# A nanobody against a helical surface of a Lactobacillaceae DNA-binding protein

The surface covered by the nanobody was mostly helical, with loops at its edges. On this part of the target, a DNA-binding protein from Lactobacillaceae, nonpolar leucines and methionines lay among charged glutamates and lysines.

Target sequence: MAFDPNGSRMFNIQGLMEEMQTSREKVESLVSMPGCPEFYYPNQKRPVYPESEMLAFIKAKTTYKRPM

Starting nanobody: QVQLVESGGGLVQPRGSLRLSCAASGFKSLILTMSWYRQAPGKEREMVSTIYYFVPTTVYSDSVKGRFTISRDNAKNTVYLHMNSLKPEDTAVYYCNAATHDGDPWGQGTQVTVSS

Predicted starting complex, target first:
């Protein structure tokens, strides 16, 4: 059961792989980045990743860049 | 690193339409977002539209809402910008940009000119 304070989903690694249509290795690289949001259910060693917080984290990667 | 190649720019009459393409060739990088930016002569570069690879979400600048549509073809690793109801103020070099977990590459740009 997923808890989401904004009504959105909670992803585990497999869920992120499916949502982003990518490999486990690439998802693990994403969730290892500093600042990636994590949520731990009681007595769980592995986190889940809340949808809304992950989207905000990814939006923060979008920055103004000069054209080449 | 991801390499980005834009195509589809050109000369078009006002109220015309044009479709830009941004083909991504990726090896190890995870693409998080793809964006179109534009820069007209003498003006600052501005975001036009962004598509997120996590949860399908699209964002548009106010100046293009209702006229432009961004879309993605996962099978081809390509993002499109369909531009309708073009105006002279849409004249600019259009750049595609990716945000990845290990870099934010840019394409070389494609010219769009909307004129008489």
């Amino acid at each position: 059961m997923a808890f989401d304070p904004n009504g959105s989903r909670m992803f585990n690694i497999q869920g992120l792989m499916e949502e982003m249509q990518t490999s486990r290795e690439k998802v693990e690289s994403l969730v290892s980045m500093p600042g990636c949001p994590e949520f731990y259910y009681p007595n769980q060693k592995r986190p889940v990743y809340p949808e809304s917080e992950m989207l905000a984290f990814i939006k923060a990667k979008t920055t103004y860049k000069r054209p080449m | 690193q991801v390499q980005l190649v834009e195509s589809g720019g050109g000369l078009v009459q006002p109220r015309g339409s044009l479709r830009l393409s941004c083909a991504a060739s990726g090896f190890k990088s995870l693409i998080l977002t793809m964006s179109w930016y534009r820069q007209a002569p003498g003006k600052e570069r501005e975001m036009v539209s962004t598509i997120y690879y996590f949860v399908p979400t699209t964002v548009y600048s106010d100046s293009v809402k209702g006229r432009f549509t961004i879309s993605r073809d996962n099978a081809k690793n390509t993002v499109y910008l369909h531009m309708n109801s073009l105006k002279p103020e849409d004249t600019a070099v259009y750049y595609c940009n990716a945000a990845t977990h290990d870099g934010d590459p840019w394409g070389q740009g494609t010219q769009v000119t909307v004129s008489s």

All structures and binding outcomes here were computed, and none was tested by experiment. Residues are numbered sequentially along each chain, without an antibody numbering scheme. Each variant was built from and compared with the reference, the best design up to that point.

## The CDR2 and CDR1 loops

Mutating tyrosine 52 to arginine and tyrosine 53 to leucine, both in CDR2, gave what was predicted to be a worse binder. Two aromatic rings were removed and a positive charge added, but neither design could be placed reliably on the target, so contacts offered no explanation.

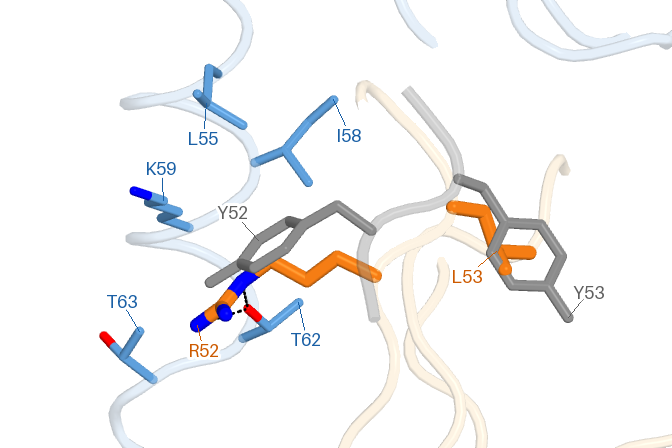
Tyrosine 52 to arginine and tyrosine 53 to leucine, with old side chains in gray, new ones in orange, and target Leu55, Ile58, Lys59 and Thr62 in blue. The close-ups each come from a single predicted structure, whose polar contacts are dashed; some don't hold up in repeat predictions, and the text doesn't count them.

With lysine 28 changed to arginine in CDR1, predicted affinity was similar to that of the reference. The mutation preserved the charge, and Arg28 found no consistent partner on the target. It was not kept.

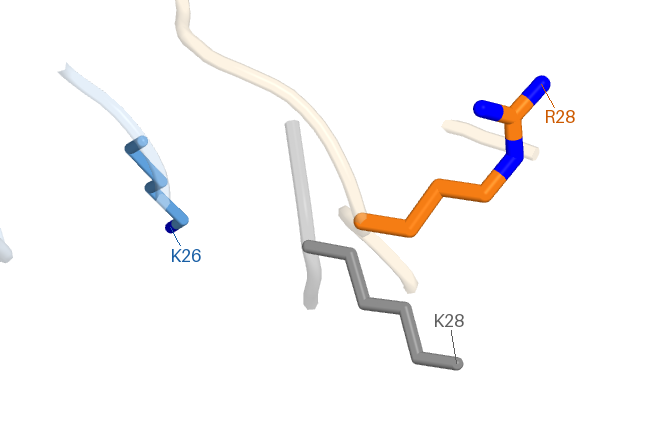
Lysine 28 to arginine, with target Lys26.

In a word, the prediction for leucine 32 to glutamate was worse. Placing a charge at a nonpolar CDR1 position may have been costly, although the binding mode was uncertain both before and after. The starting design remained the reference.

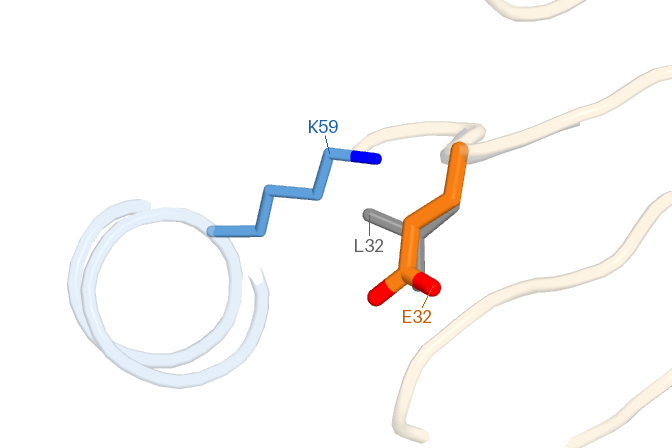
Leucine 32 to glutamate, with target Lys59 and the old binder overlaid on the new pose.

## CDR3 and its neighbors on the target

When histidine 101 was mutated to leucine, the modelled complex was tighter. The nanobody now had a defined position, with its Leu101 against target Ser29, Leu30 and Met33. An aliphatic side chain probably suited this largely nonpolar patch better than a polar imidazole. This variant became the reference.

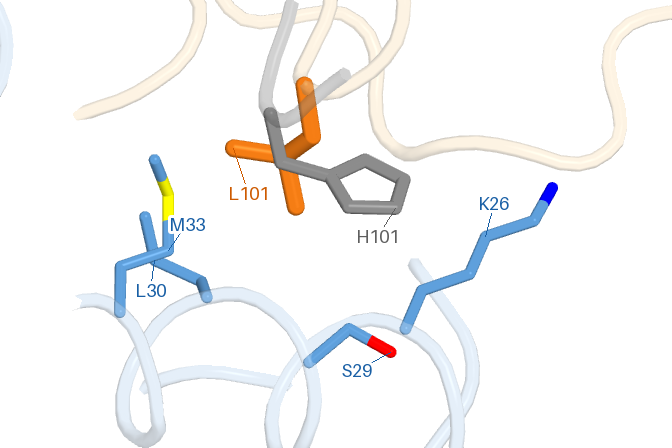
Histidine 101 to leucine, with target Lys26, Ser29, Leu30 and Met33.

The short version for leucine 101 to phenylalanine was worse predicted binding. The ring still met target Leu30 and Met33 but exchanged Ser29 for Lys61, and binder Trp106 lost its contact with target Met68. Shape therefore seemed to matter as well as hydrophobicity, and leucine stayed.

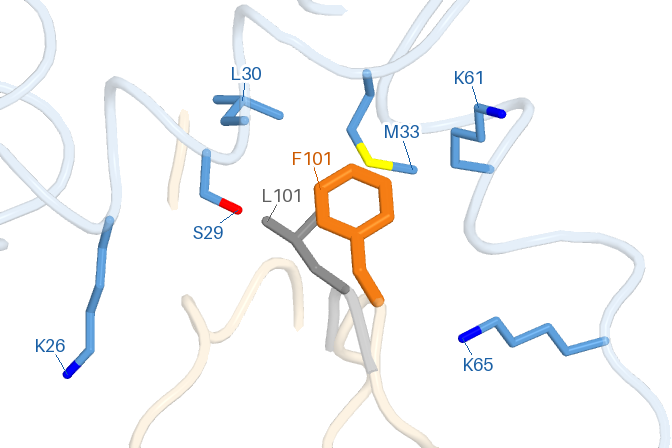
Leucine 101 to phenylalanine, with target Ser29, Leu30, Met33 and Lys61.

After aspartate 104 was changed to glutamine, expected affinity was level with the reference. Asp104 had grazed target Lys65, whereas Gln104 brushed the stretch from Lys61 to Tyr64. Binder Tyr37 and Trp106 gained packing against target Tyr64, while binder Arg45 and Trp106 left target Met68. These changes may have cancelled out, and aspartate was retained.

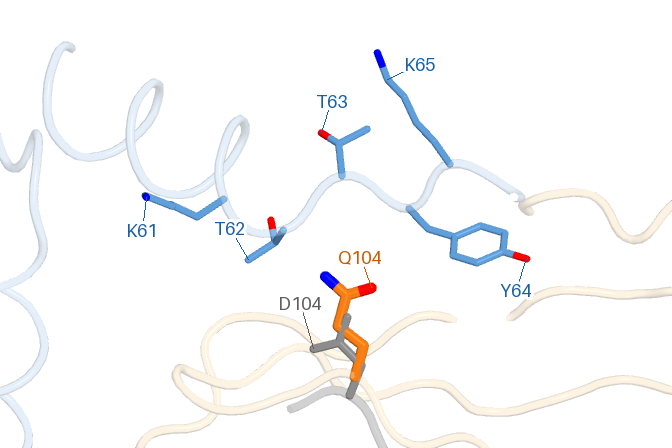
Aspartate 104 to glutamine, with target Lys61 through Lys65.

## Along the target helix from Glu51 to Thr62

Tyrosine 52 to aspartate in CDR2 was predicted to be a neutral change. Tyr52 had rested on target Lys59, but Asp52 made no lasting contact despite its complementary charge. Binder Thr33 also lost target Thr62. Neither contact appeared essential here, though the mutation was not adopted.

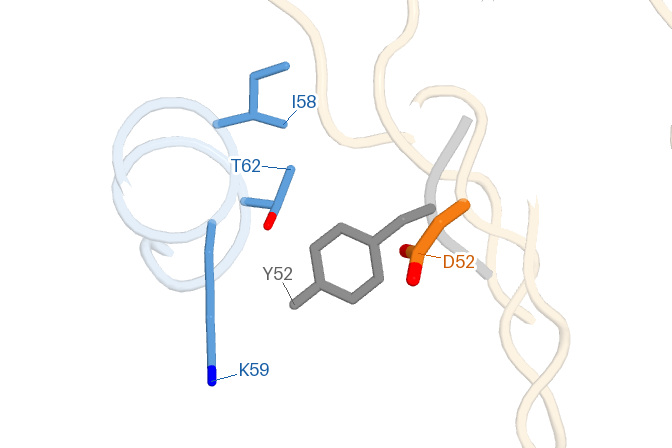
Tyrosine 52 to aspartate, with target Ile58, Lys59 and Thr62.

The variant pairing threonine 33 to methionine in CDR1 with valine 55 to arginine in CDR2 had lower computed affinity. Met33 still lay against target Thr62. Arg55 preserved the backbone hydrogen bond to target Glu19 and the packing against Glu51, and even added a salt bridge to Glu51. The contacts did not explain the loss, and either longer side chain could have been responsible.

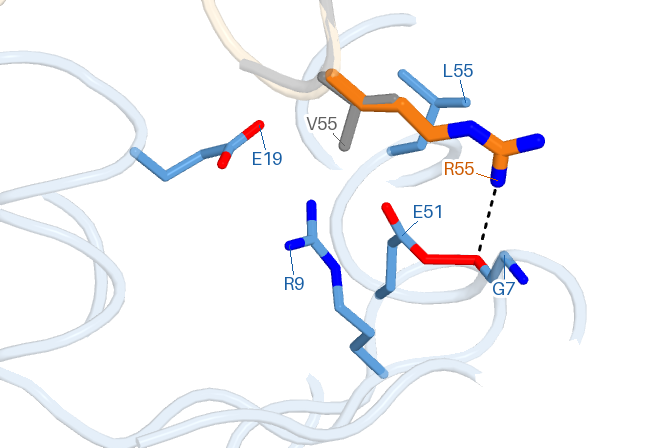
Valine 55 to arginine, with target Arg9, Glu19, Glu51 and Leu55.

For threonine 33 to serine together with phenylalanine 54 to tryptophan, the prediction was, in brief, far worse. In the reference, Phe54 of CDR2 filled a pocket lined by target Phe11, Leu16, Glu19, Met20, Glu51, Met54, Leu55 and Ile58, while Thr33 met target Thr62. The variant had no dependable binding mode. The indole may have been too large for the pocket, but its effect could not be separated from that of the serine.

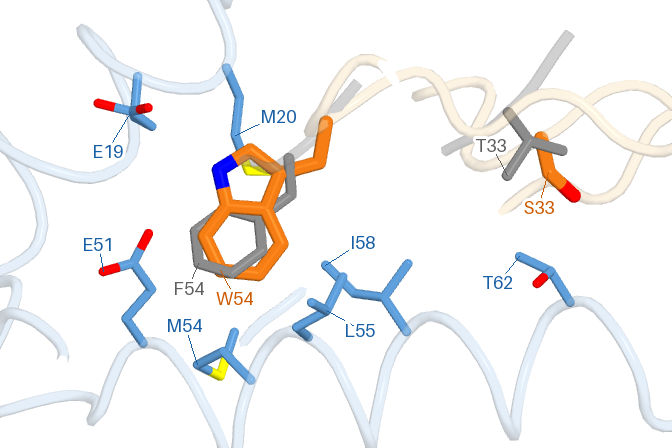
Threonine 33 to serine and phenylalanine 54 to tryptophan, with target Met20, Met54, Leu55, Ile58 and Thr62.

## Around target Met20

When the binder's leucine 30 was mutated to methionine, the predicted complex was weaker. This CDR1 leucine had nestled among target Met20, Thr22, Lys26 and Leu30, and with methionine the nanobody's placement became uncertain. A flexible, unbranched chain may have filled that space less well.

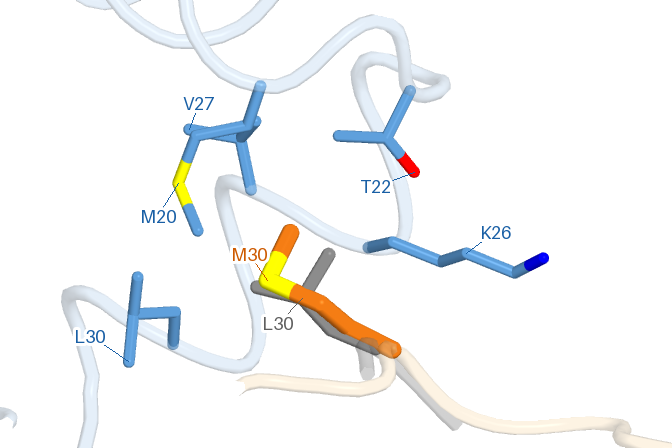
Leucine 30 to methionine, with target Met20, Thr22, Lys26, Val27 and Leu30.

Leucine 30 to tyrosine, put shortly, meant worse expected binding. The leucine's packing again gave way to a poorly defined complex. A rigid ring with a hydroxyl was plausibly a poor match for a site that had accommodated a compact hydrocarbon.

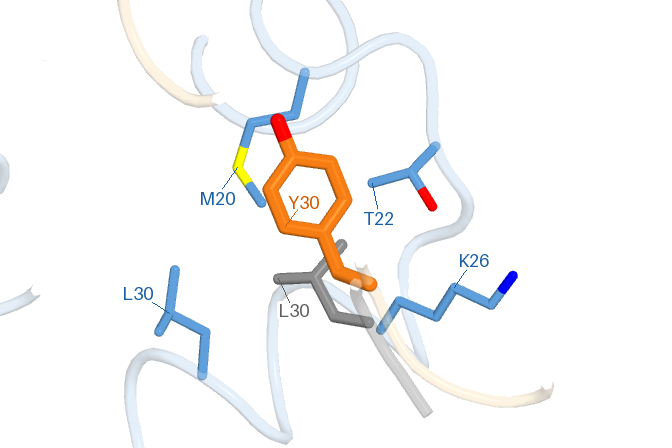
Leucine 30 to tyrosine, with target Met20, Thr22, Lys26 and Leu30.

After tyrosine 53 alone was changed to leucine, predicted affinity was on a par with the reference. Both side chains only skimmed target Glu19 and Met20, and binder Trp106 lost target Met68 at no evident cost. This hinted that Arg52 had been the liability in the first variant, although the background differed. Tyr53 stayed.

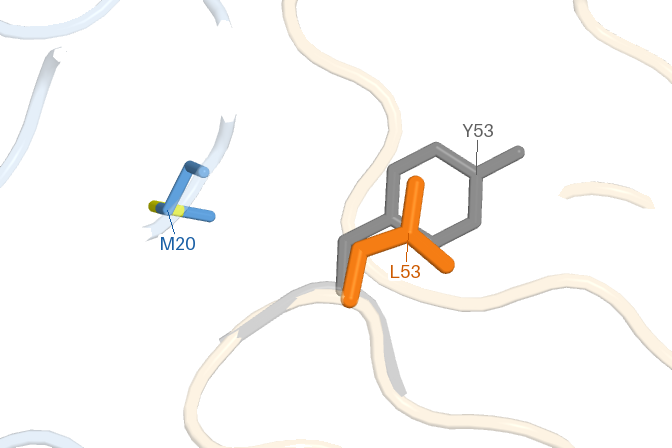
Tyrosine 53 to leucine, with target Met20.

Leucine 30 to tryptophan was predicted to make a far worse binder. No reliable arrangement replaced the leucine's fit around target Met20 and Lys26. The bulkiest replacement tried here fared worst, which suggested a site with little spare room.

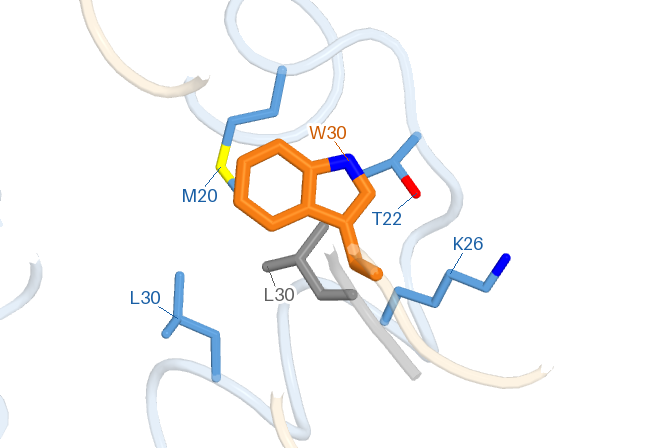
Leucine 30 to tryptophan, with target Met20, Thr22, Lys26 and Leu30.

With phenylalanine 54 changed to tyrosine, modelled affinity was lower than that of the reference. The nanobody shifted, and Tyr54 kept only target Met20 from the pocket, adding packing and a backbone-to-backbone hydrogen bond with target Phe3. Binder Val55 traded target Glu19 and Glu51 for Leu55, and binder Leu101 lost target Ser29. The largely nonpolar pocket probably disfavored a buried hydroxyl.

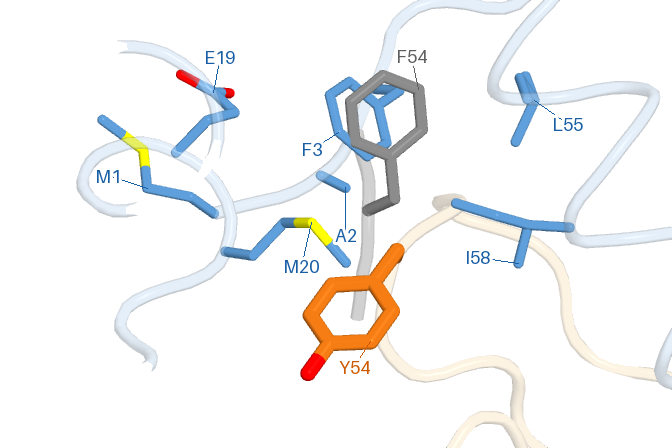
Phenylalanine 54 to tyrosine, with target Phe3, Glu19, Met20, Leu55 and Ile58.

## The rim of the pocket

In a word, the prediction for valine 55 to alanine was better. Ala55 kept the backbone hydrogen bond to target Glu19 and the packing against Glu51. Binder Tyr52 now reached target Leu55, and framework residues Glu44 and Arg45 met target Pro67. Removing the branched side chain may have let CDR2 settle more comfortably. This variant, carrying Leu101 and Ala55, became the reference.

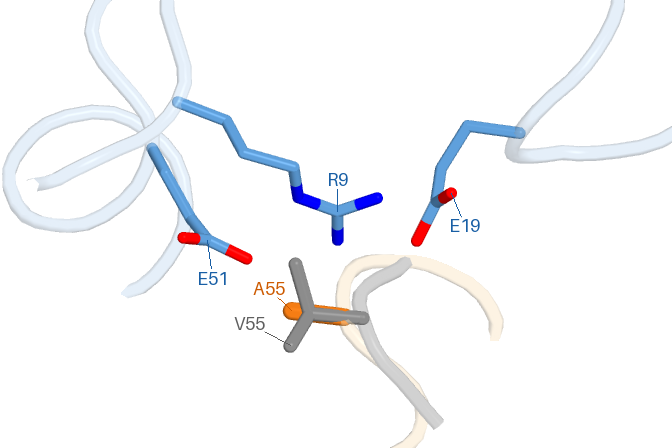
Valine 55 to alanine, with target Arg9, Glu19 and Glu51.

When serine 29 to threonine in CDR1 and tyrosine 53 to arginine in CDR2 were introduced together, the computed complex was far weaker. Ser29 had lightly touched target Lys26, whereas Thr29 had no regular partner. The nanobody moved, taking position 53 away from target Glu19 and Met20. Arg53 instead formed hydrogen bonds to the backbone of target Val31 and Ser32 and a salt bridge with Glu38, while binder Tyr52 and Thr57 lost target Leu55. The new polar contacts apparently did not compensate, but neither mutation could be blamed alone.

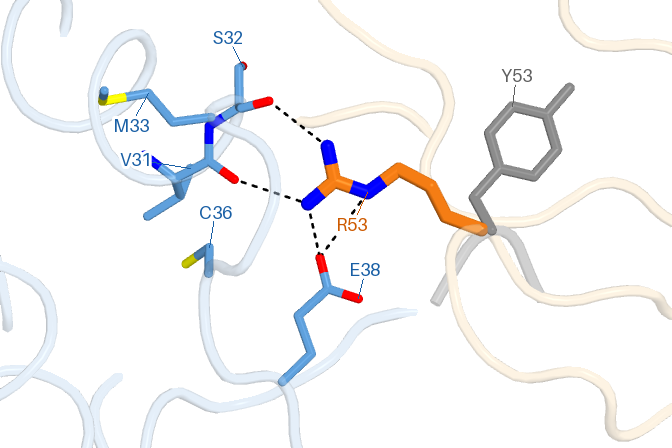
Tyrosine 53 to arginine, with target Val31, Ser32 and Glu38 and the old binder overlaid on the new pose.

The short version for proline 56 to glycine with threonine 57 to serine was better predicted binding. As before, position 56 grazed target Glu19 and position 57 lay against target Leu55. Binder Glu44 and Arg45 lost target Pro67, and binder Asp104 lost a salt bridge with target Lys65, so contacts did not account for the gain. The pair may have relaxed the CDR2 turn, and both were kept.

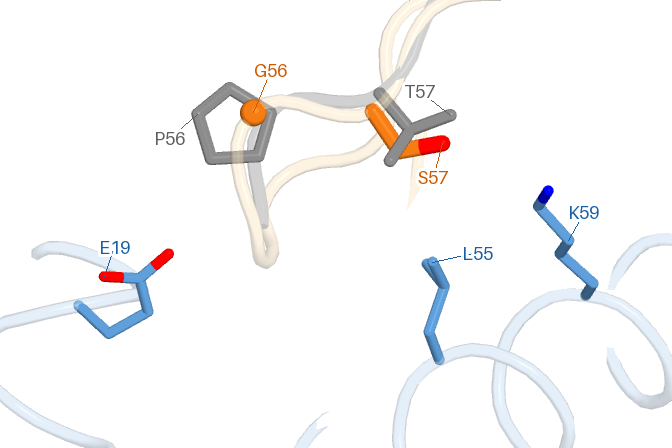
Proline 56 to glycine and threonine 57 to serine, with target Glu19, Leu55 and Lys59.

## The whole interface

The best design combined histidine 101 to leucine, valine 55 to alanine, proline 56 to glycine and threonine 57 to serine. Its predicted binding was far better than that of the start, and its interface was modelled with moderate confidence.

Final nanobody: QVQLVESGGGLVQPRGSLRLSCAASGFKSLILTMSWYRQAPGKEREMVSTIYYFAGSTVYSDSVKGRFTISRDNAKNTVYLHMNSLKPEDTAVYYCNAATLDGDPWGQGTQVTVSS

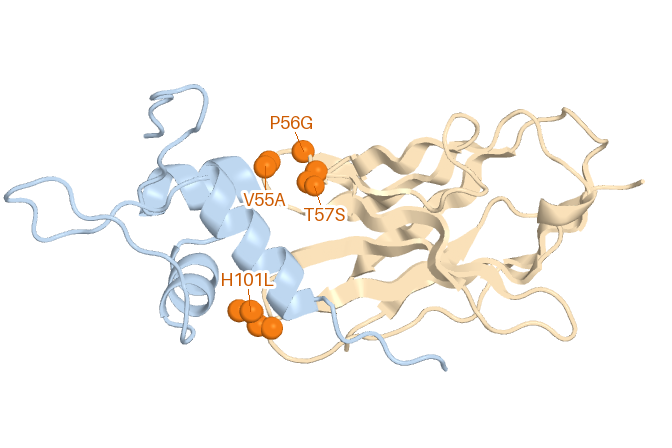
The final complex, with the target in pale blue, the binder in pale orange and side chains that differ from the start as orange spheres.

The predictions favored nonpolar anchors of the right shape: Phe54 in the pocket around target Met20 and Ile58, binder Leu30 beside target Thr22 and Lys26, and Leu101 against target Leu30 and Met33. They also favored small residues at binder positions 55 to 57, with the backbone hydrogen bond to target Glu19 intact.

Around this core, binder Leu32, Thr33 and Ala99 gathered on target Thr62, and binder Tyr52 covered target Leu55, Ile58 and Lys59. The binder's Asn97 hydrogen-bonded to target Lys65, while its Arg45 and Asn74 met target Met68 and Gln21, respectively. Binder positions 28, 52, 53 and 104 each tolerated a substitution without benefit.

The predictions argued against methionine or aromatic rings at binder position 30, glutamate at 32, a hydroxyl on the ring at 54, and histidine or phenylalanine at 101. New salt bridges did not rescue the variants that formed them, and close nonpolar fit appeared to be the better guide on this surface.